# Fitting a minibinder to a putative nucleic acid-binding protein

A surface that mixes hydrophobic side chains, charged groups and exposed backbone poses a chemical problem: a binder must cover the oily parts while replacing the hydrogen bonds that polar groups lose as water leaves. Here that surface belongs to a putative nucleic acid-binding protein from Opitutaceae bacterium TAV1.

Target sequence: MSKRKSPPPTESGGCWLAGITLGEIRRGIELHRLKDPVAAGSLDRWLSGLETHYAERILPVTAAIADRWGHLSPHQPRPVSDGLIAATAIEHRLSVVTRNVDDFRRSGVNTLNPFL

Starting binder, 91 residues: MKKDVLLDLKDILEEIEKASDELEKVLKELKESLEKRIKDSREEQKEILKPIIEELKEFSNKGFSSSIIFVREPDKDNEVVEVPPNSNPKK

Predicted starting complex, target first:
């Protein structure tokens, strides 16, 4: 197999979304649907619109990203999702946008708090 | 980072947070409902409900992941920043 670079992120001040987090939101919507299908339907349409709008700017967890996650500070327990988010950002040379920069302090990923 | 990009990031993050906050509220209520139901459930139903309750506890304690948005910063090495000497030094 020839060596290939990761697809470049789309440019010009855009942003990218973590696919694993959209998956967590979708799972939350499906759990909500068991109790209130009308409200879940509204959120489902919102999430589907987000997915369509961002399209290729939704970054998946790849084998390379999972491998990178395995190399991150294994002695510090953290939610798996935060570790995969950090690994995704590092693989694509991106910064994580977060209010909670401390959650990513030891992973080596650049962070940006847009509210500061 | 350009000011218009930061405003767009704030808008996007706030939109996502609003939806996530709505979900967190409802999932917390669902968690509490299932925690009551599991007390009277048979062992087979408990095995189905326990992992769901565990996942709902995780959502309640942490929320959704602390960030879902990435950006490419234009060039932090080329940006000349005159940082005040008394700003929170790390060393």
């Amino acid at each position: 197999m020839s060596k290939r670079k990761s697809p470049p992120p789309t440019e010009s001040g855009g942003c990218w979304l973590a696919g694993i987090t959209l998956g967590e939101i979708r799972r939350g919507i499906e759990l909500h649907r068991l109790k209130d299908p009308v409200a879940a339907g509204s959120l489902d349409r919102w999430l589907s619109g987000l997915e369509t709008h961002y399209a290729e700017r939704i970054l998946p967890v790849t084998a390379a990203i999972a491998d990178r996650w395995g190399h991150l500070s294994p002695h510090q327990p953290r939610p798996v999702s935060d570790g995969l988010i950090a690994a995704t950002a590092i693989e694509h040379r991106l910064s994580v946008v977060t209010r909670n920069v401390d959650d990513f302090r030891r992973s080596g990923v650049n962070t940006l708090n847009p509210f500061l | 980072m350009k000011k218009d990009v930061l405003l767009d990031l704030k808008d996007i993050l706030e939109e996502i947070e609003k939806a996530s906050d709505e979900l967190e509220k409802v999932l917390k209520e669902l968690k509490e409902s299932l925690e009551k139901r599991i007390k009277d459930s048979r062992e087979e139903q408990k095995e189905i409900l326990k992992p769901i309750i565990e996942e709902l506890k995780e959502f309640s304690n942490k929320g959704f992941s602390s960030s879902i948005i990435f950006v490419r910063e234009p060039d932090k090495d080329n940006e000349v920043v005159e940082v005040p000497p008394n700003s929170n030094p790390k060393k």

The binder meets the target with two helices, a loop and a short strand. All structures and binding effects here are computed predictions, not laboratory measurements. Each candidate is compared with the parent sequence, the best design so far, and its swaps carry forward only if predicted binding improves.

## A to G at position 19, E to Q at 22, S to A at 67

In the binder's first helix, A19 rests on target W46 and E22 on target L43. Binder loop residue S67 hydrogen-bonds to the backbone of target V97.

Predicted affinity falls, and the binder has no reliable placement. Glycine may loosen the helix and alanine lacks serine's hydroxyl, but the effects cannot be separated.

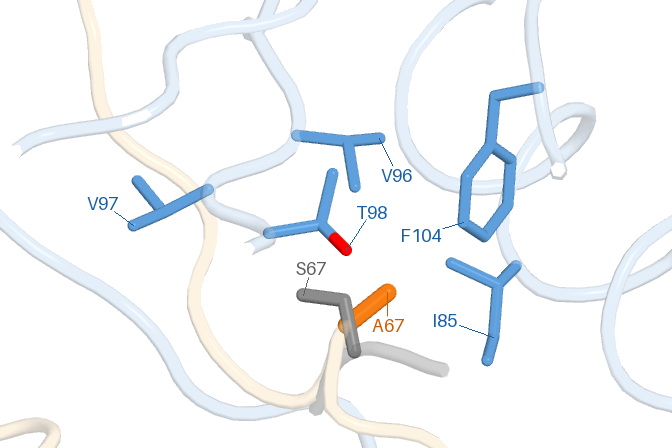
S to A at position 67 near target V97 and T98, with the old side chain gray, the new one orange and target residues blue. These views use one predicted model apiece and draw its polar contacts as dashes; the description keeps to bonds found in a majority of the models.

## L to K at position 13, A to G at 19, E to W at 29

Along the first helix, binder L13 lies against target P114 and F115, A19 meets target W46, and E29 grazes target K35.

Predicted binding is far weaker, and the complex's geometry is uncertain. Lysine's charge against a hydrophobic patch is a plausible cause, perhaps compounded by glycine's flexibility.

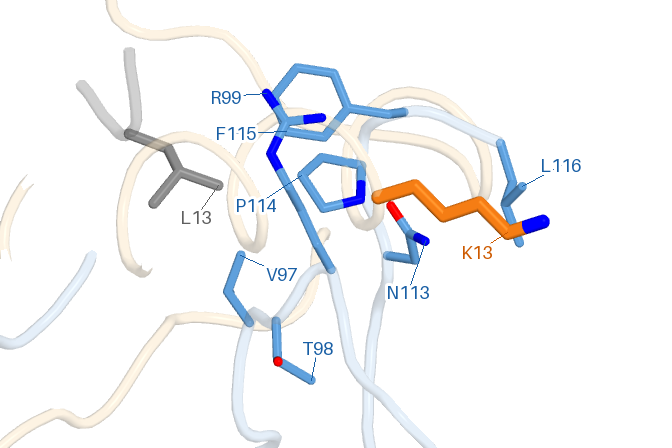
L to K at position 13, overlaid on the parent's pose, near target P114 and F115.

## L to A at position 9, E to D at 17, L to M at 27

On the same helix, binder L9 touches target V97, E17 forms a salt bridge with target R99, and L27 covers target G28, L31 and H32.

These swaps are expected to reduce affinity. No dependable bound arrangement emerges, so contacts cannot identify the cause.

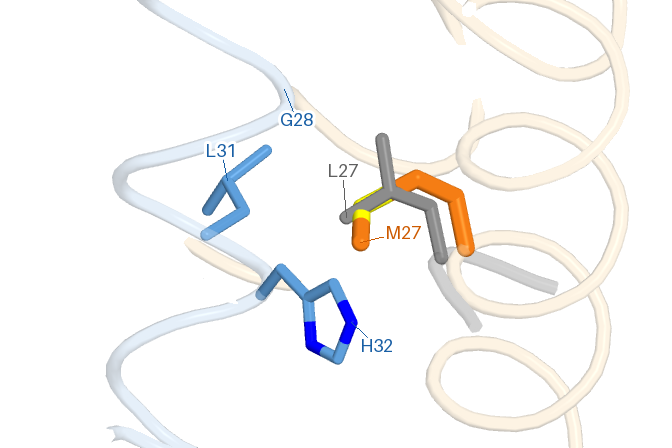
L to M at position 27 beside target G28, L31 and H32.

## L to F at position 6, E to H at 29

Binder L6, early in the first helix, contacts target L112, while E29 only brushes target K35.

Predicted binding weakens, leaving the binder's position unresolved. A rigid ring may fit poorly where leucine sat, although histidine could also contribute.

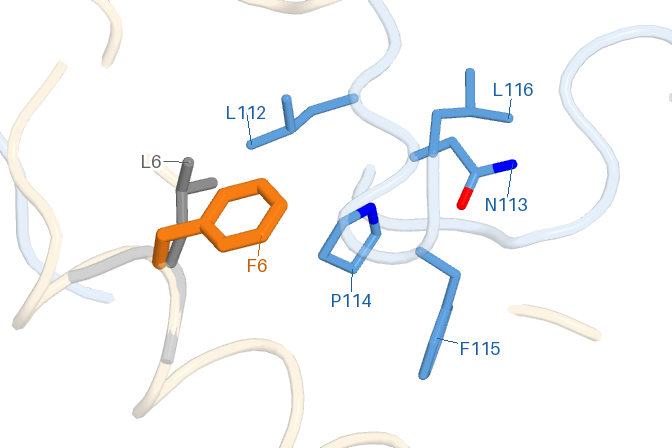
L to F at position 6 near target L112 and P114.

## I to L at position 12, R to P at 72

Binder I12, in the first helix, scarcely reaches target C15 and Y54. On the binder's strand, R72 leans on target W16 and L94.

Predicted affinity rises, and this candidate becomes the parent sequence. Both new residues make only light contact, but binder E73 trades its contacts with target S95 for a backbone hydrogen bond with target R93. Proline restricts backbone rotation and may set up that pairing, though its effect is not isolated.

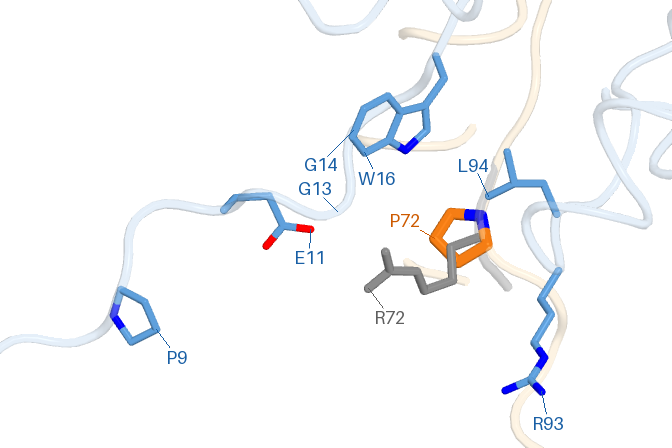
R to P at position 72 near target W16, R93 and L94.

## L to I at position 56, F to L at 70, E to K at 73

Binder L56, in the second helix, touches target L31. The strand's F70 fills a hydrophobic pocket that includes target W16, L17, L59 and I85, and binder E73 pairs with the backbone of target R93.

Predicted binding is weaker. I56 keeps its contact, but L70 no longer reaches target L17, L59 or I85, and K73 loses the backbone bond. An underfilled pocket and lost pairing may both matter.

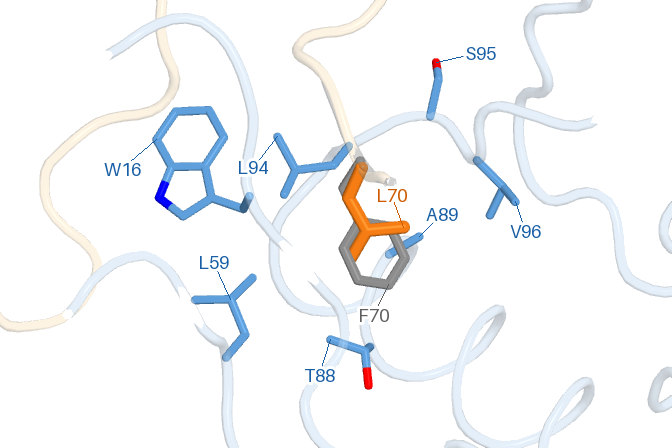
F to L at position 70 among target W16, L59, T88 and V96.

## I to A at position 68, I to V at 69, P to K at 89

Where the binder's loop enters its strand, I68 and I69 form backbone hydrogen bonds with target A18 and V97, respectively. Binder P89 has no lasting contact.

The combination is expected to enhance affinity and joins the parent sequence. Both backbone bonds survive, K89 stays free, and binder K62 gains a salt bridge with target E24. Smaller side chains may let the loop settle more comfortably.

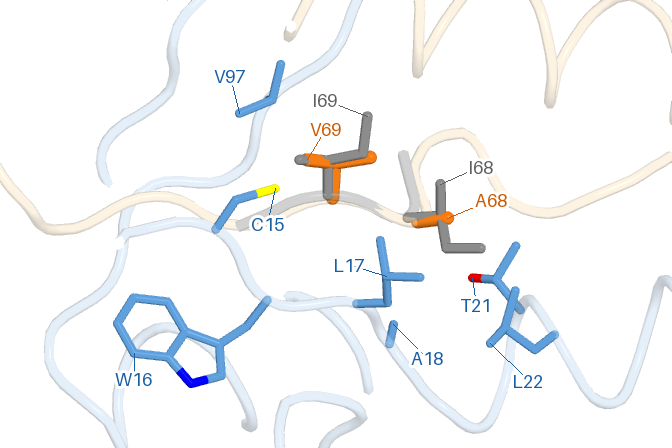
I to A at position 68 and I to V at 69 near target A18, T21 and V97.

## F to Y at position 64, P to A at 84

Binder loop residue F64 lies across target E24 and I25, whereas P84, in the tail, has no regular partner.

Predicted affinity drops. Neither new residue holds a steady contact. Tyrosine's added hydroxyl may be hard to accommodate, drawing the ring off the target helix.

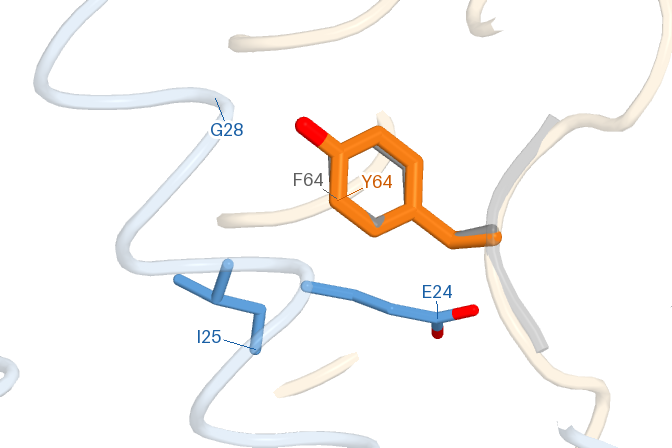
F to Y at position 64 beside target E24 and I25.

## F to Y at position 59, F to L at 64, E to R at 73

In the second helix, binder F59 covers target R27, G28 and L31. Binder F64 meets target E24 and I25, and E73 pairs with target R93.

This candidate has weaker predicted binding. Y59 preserves its contacts, but L64 loses target I25. R73 hydrogen-bonds to target N110 yet loses the backbone pairing, as lysine did, suggesting that positive charge is unhelpful beside target R93.

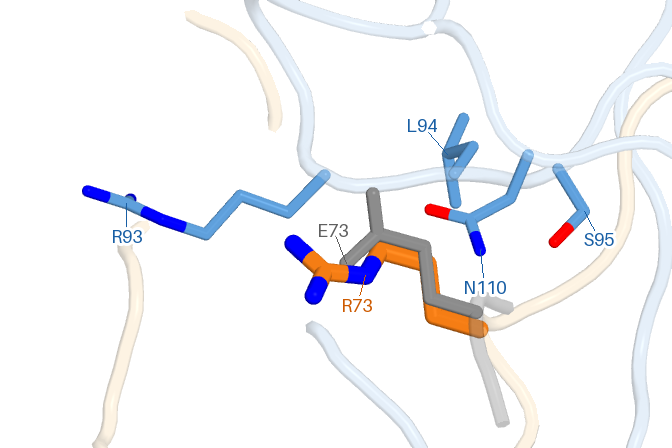
E to R at position 73 near target R93 and N110.

## L to A at position 9, A to V at 19, L to Q at 30

In the parent's first helix, L9 now touches target C15, A19 target W46, and L30 target K35.

Predicted binding is stronger, and all three swaps carry forward. A9 meets target V97, V19 offers target W46 a larger nonpolar surface, and Q30 adds a hydrogen bond to the backbone of target L31 while retaining its old contact. Any of these could contribute.

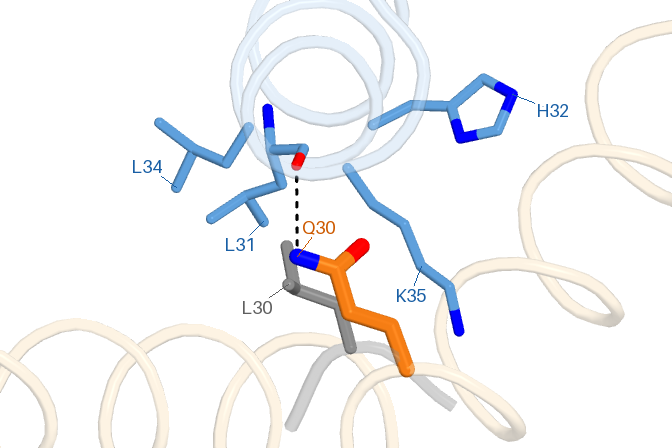
L to Q at position 30 near target L31 and K35.

## E to K at position 17, E to D at 58, A to M at 68

The binder's helical residues E17 and E58 form salt bridges with target R99 and R27, respectively. Binder A68 pairs with target A18.

Predicted affinity is essentially unchanged, so the parent sequence stays. K17 loses its partner, while D58 and M68 preserve theirs. The bridge to target R99 may be dispensable, or its loss may be offset by new contact between binder I16 and target L50.

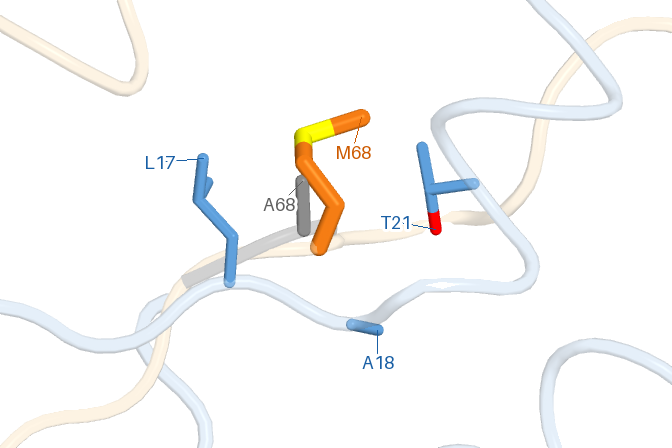
A to M at position 68 near target A18 and T21.

## L to Y at position 12, F to Y at 70, V to I at 71

Binder L12 contacts target L17 and Y54, F70 occupies the pocket, and its strand neighbor V71 pairs with target S95.

Predicted affinity falls despite new hydrogen bonds, from Y12 to target H53 and from Y70 to the backbone of target I85. I71 keeps valine's contacts. Burying a hydroxyl may cost more than its bond repays, though Y12 also gives up target L17.

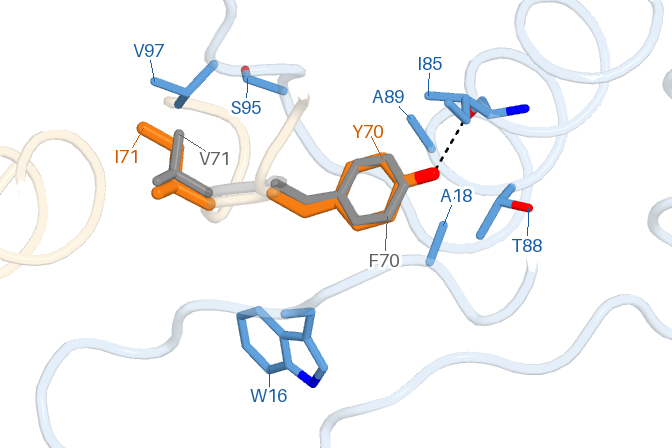
F to Y at position 70 and V to I at 71 near target I85, S95 and V97.

## F to L at position 64, P to Y at 84

Binder F64 rests on target E24 and I25, and P84 remains unengaged.

Predicted binding is about the same, and neither swap is kept. L64 holds both contacts this time, while Y84 reaches target P7. Leucine seems an adequate hydrophobic substitute, unless the tail contact masks a loss.

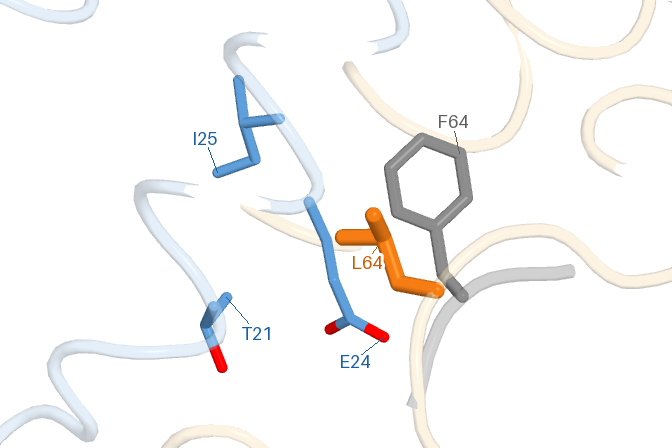
F to L at position 64 near target T21, E24 and I25.

## A to M at position 9, L to R at 56, E to R at 58

Binder A9 sits against target V97. In the second helix, binder L56 touches target L31 and E58 pairs its charge with target R27.

Predicted affinity falls sharply. M9 extends to target L112 and P114, but both arginines make only glancing contact and the salt bridge disappears. Repulsion from target R27 and lost hydrophobic packing are plausible causes.

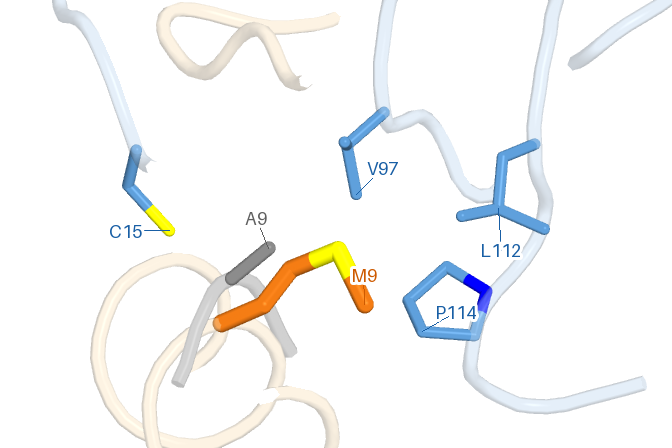
A to M at position 9 near target V97, L112 and P114.

## L to K at position 23, S to E at 66, E to I at 73

Binder L23, in the first helix, nestles among target G28, I29, H32 and L43. The binder loop's S66 hydrogen-bonds to target D82 and D103, and E73 to target R93 and N110.

These swaps are expected to reduce affinity greatly, and no trustworthy placement remains. Lysine probably brings charge into a largely nonpolar site, glutamate would face acidic residues, and isoleucine's side chain cannot hydrogen-bond. Their separate costs are unknown.

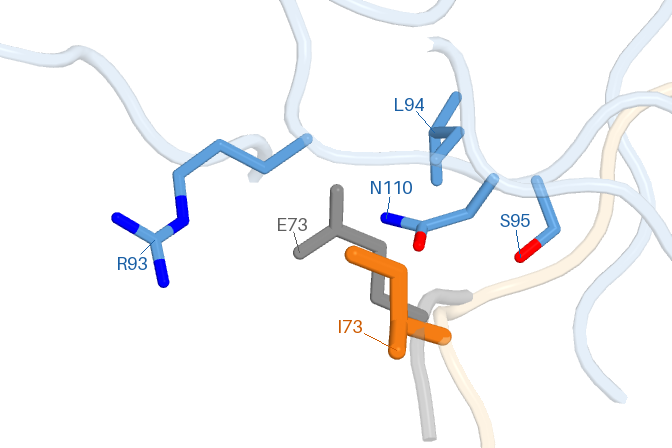
E to I at position 73 near target R93, L94 and N110.

## V to L at position 26, F to Y at 59

From the binder's two helices, V26 touches target H32 and F59 covers target G28 and L31.

Predicted affinity holds roughly level, leaving the parent sequence in place. L26 keeps its contact and Y59 hydrogen-bonds to the backbone of target E24, but binder L23 loses target H32 and L43. The gains and losses may cancel.

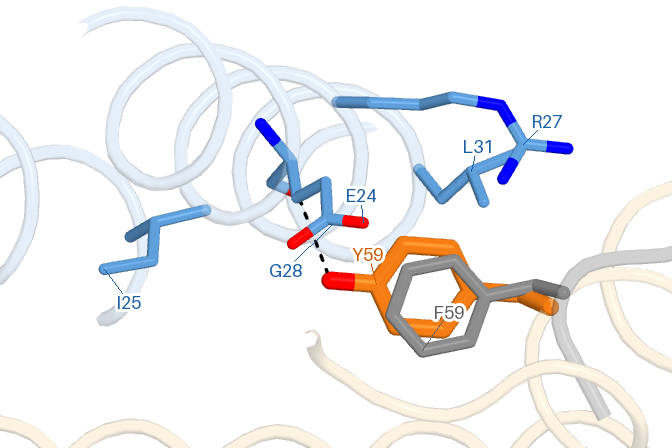
F to Y at position 59 near target E24, R27 and L31.

## The final design and what the target wants

The best design is the candidate that introduces A9, V19 and Q30, inheriting L12, A68, V69, P72 and K89. Its predicted binding is far stronger than the starting binder's, and its interface is modelled with confidence.

Final sequence: MKKDVLLDAKDLLEEIEKVSDELEKVLKEQKESLEKRIKDSREEQKEILKPIIEELKEFSNKGFSSSAVFVPEPDKDNEVVEVPPNSNKKK

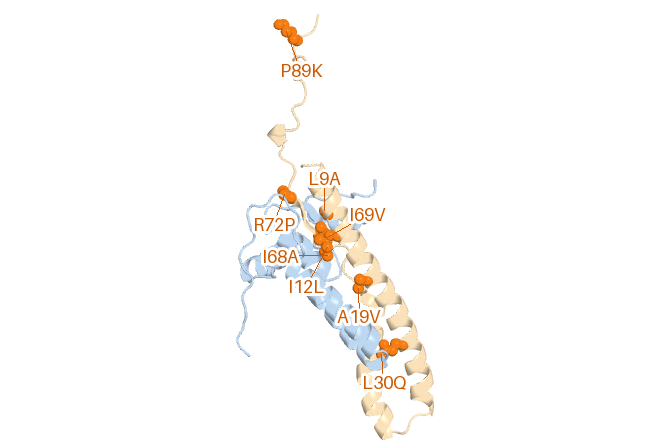
The final complex, with the target pale blue, the binder pale orange and side chains that differ from the start as orange spheres.

The predictions favor backbone pairing along binder positions 68 to 73, with phenylalanine at 70 filling the hydrophobic pocket. Small side chains suffice at 68 and 69, and proline at 72 with glutamate at 73 suits the strand's end. In the preceding loop, they favor phenylalanine or leucine at 64 and hydrogen-bonding serines at 65 to 67.

On the binder's helices, the favored pattern is nonpolar side chains at 13, 19, 23, 27 and 56, glutamine at 30, and an acid at 58 facing target R27. Predicted binding is weaker in candidates with positive charge at binder positions 13, 23, 56, 58 or 73, glutamate at 66, glycine at 19, tyrosine at 64, or leucine or tyrosine at 70. Because the swaps come in groups, these are choices to avoid provisionally, with no individual penalty established.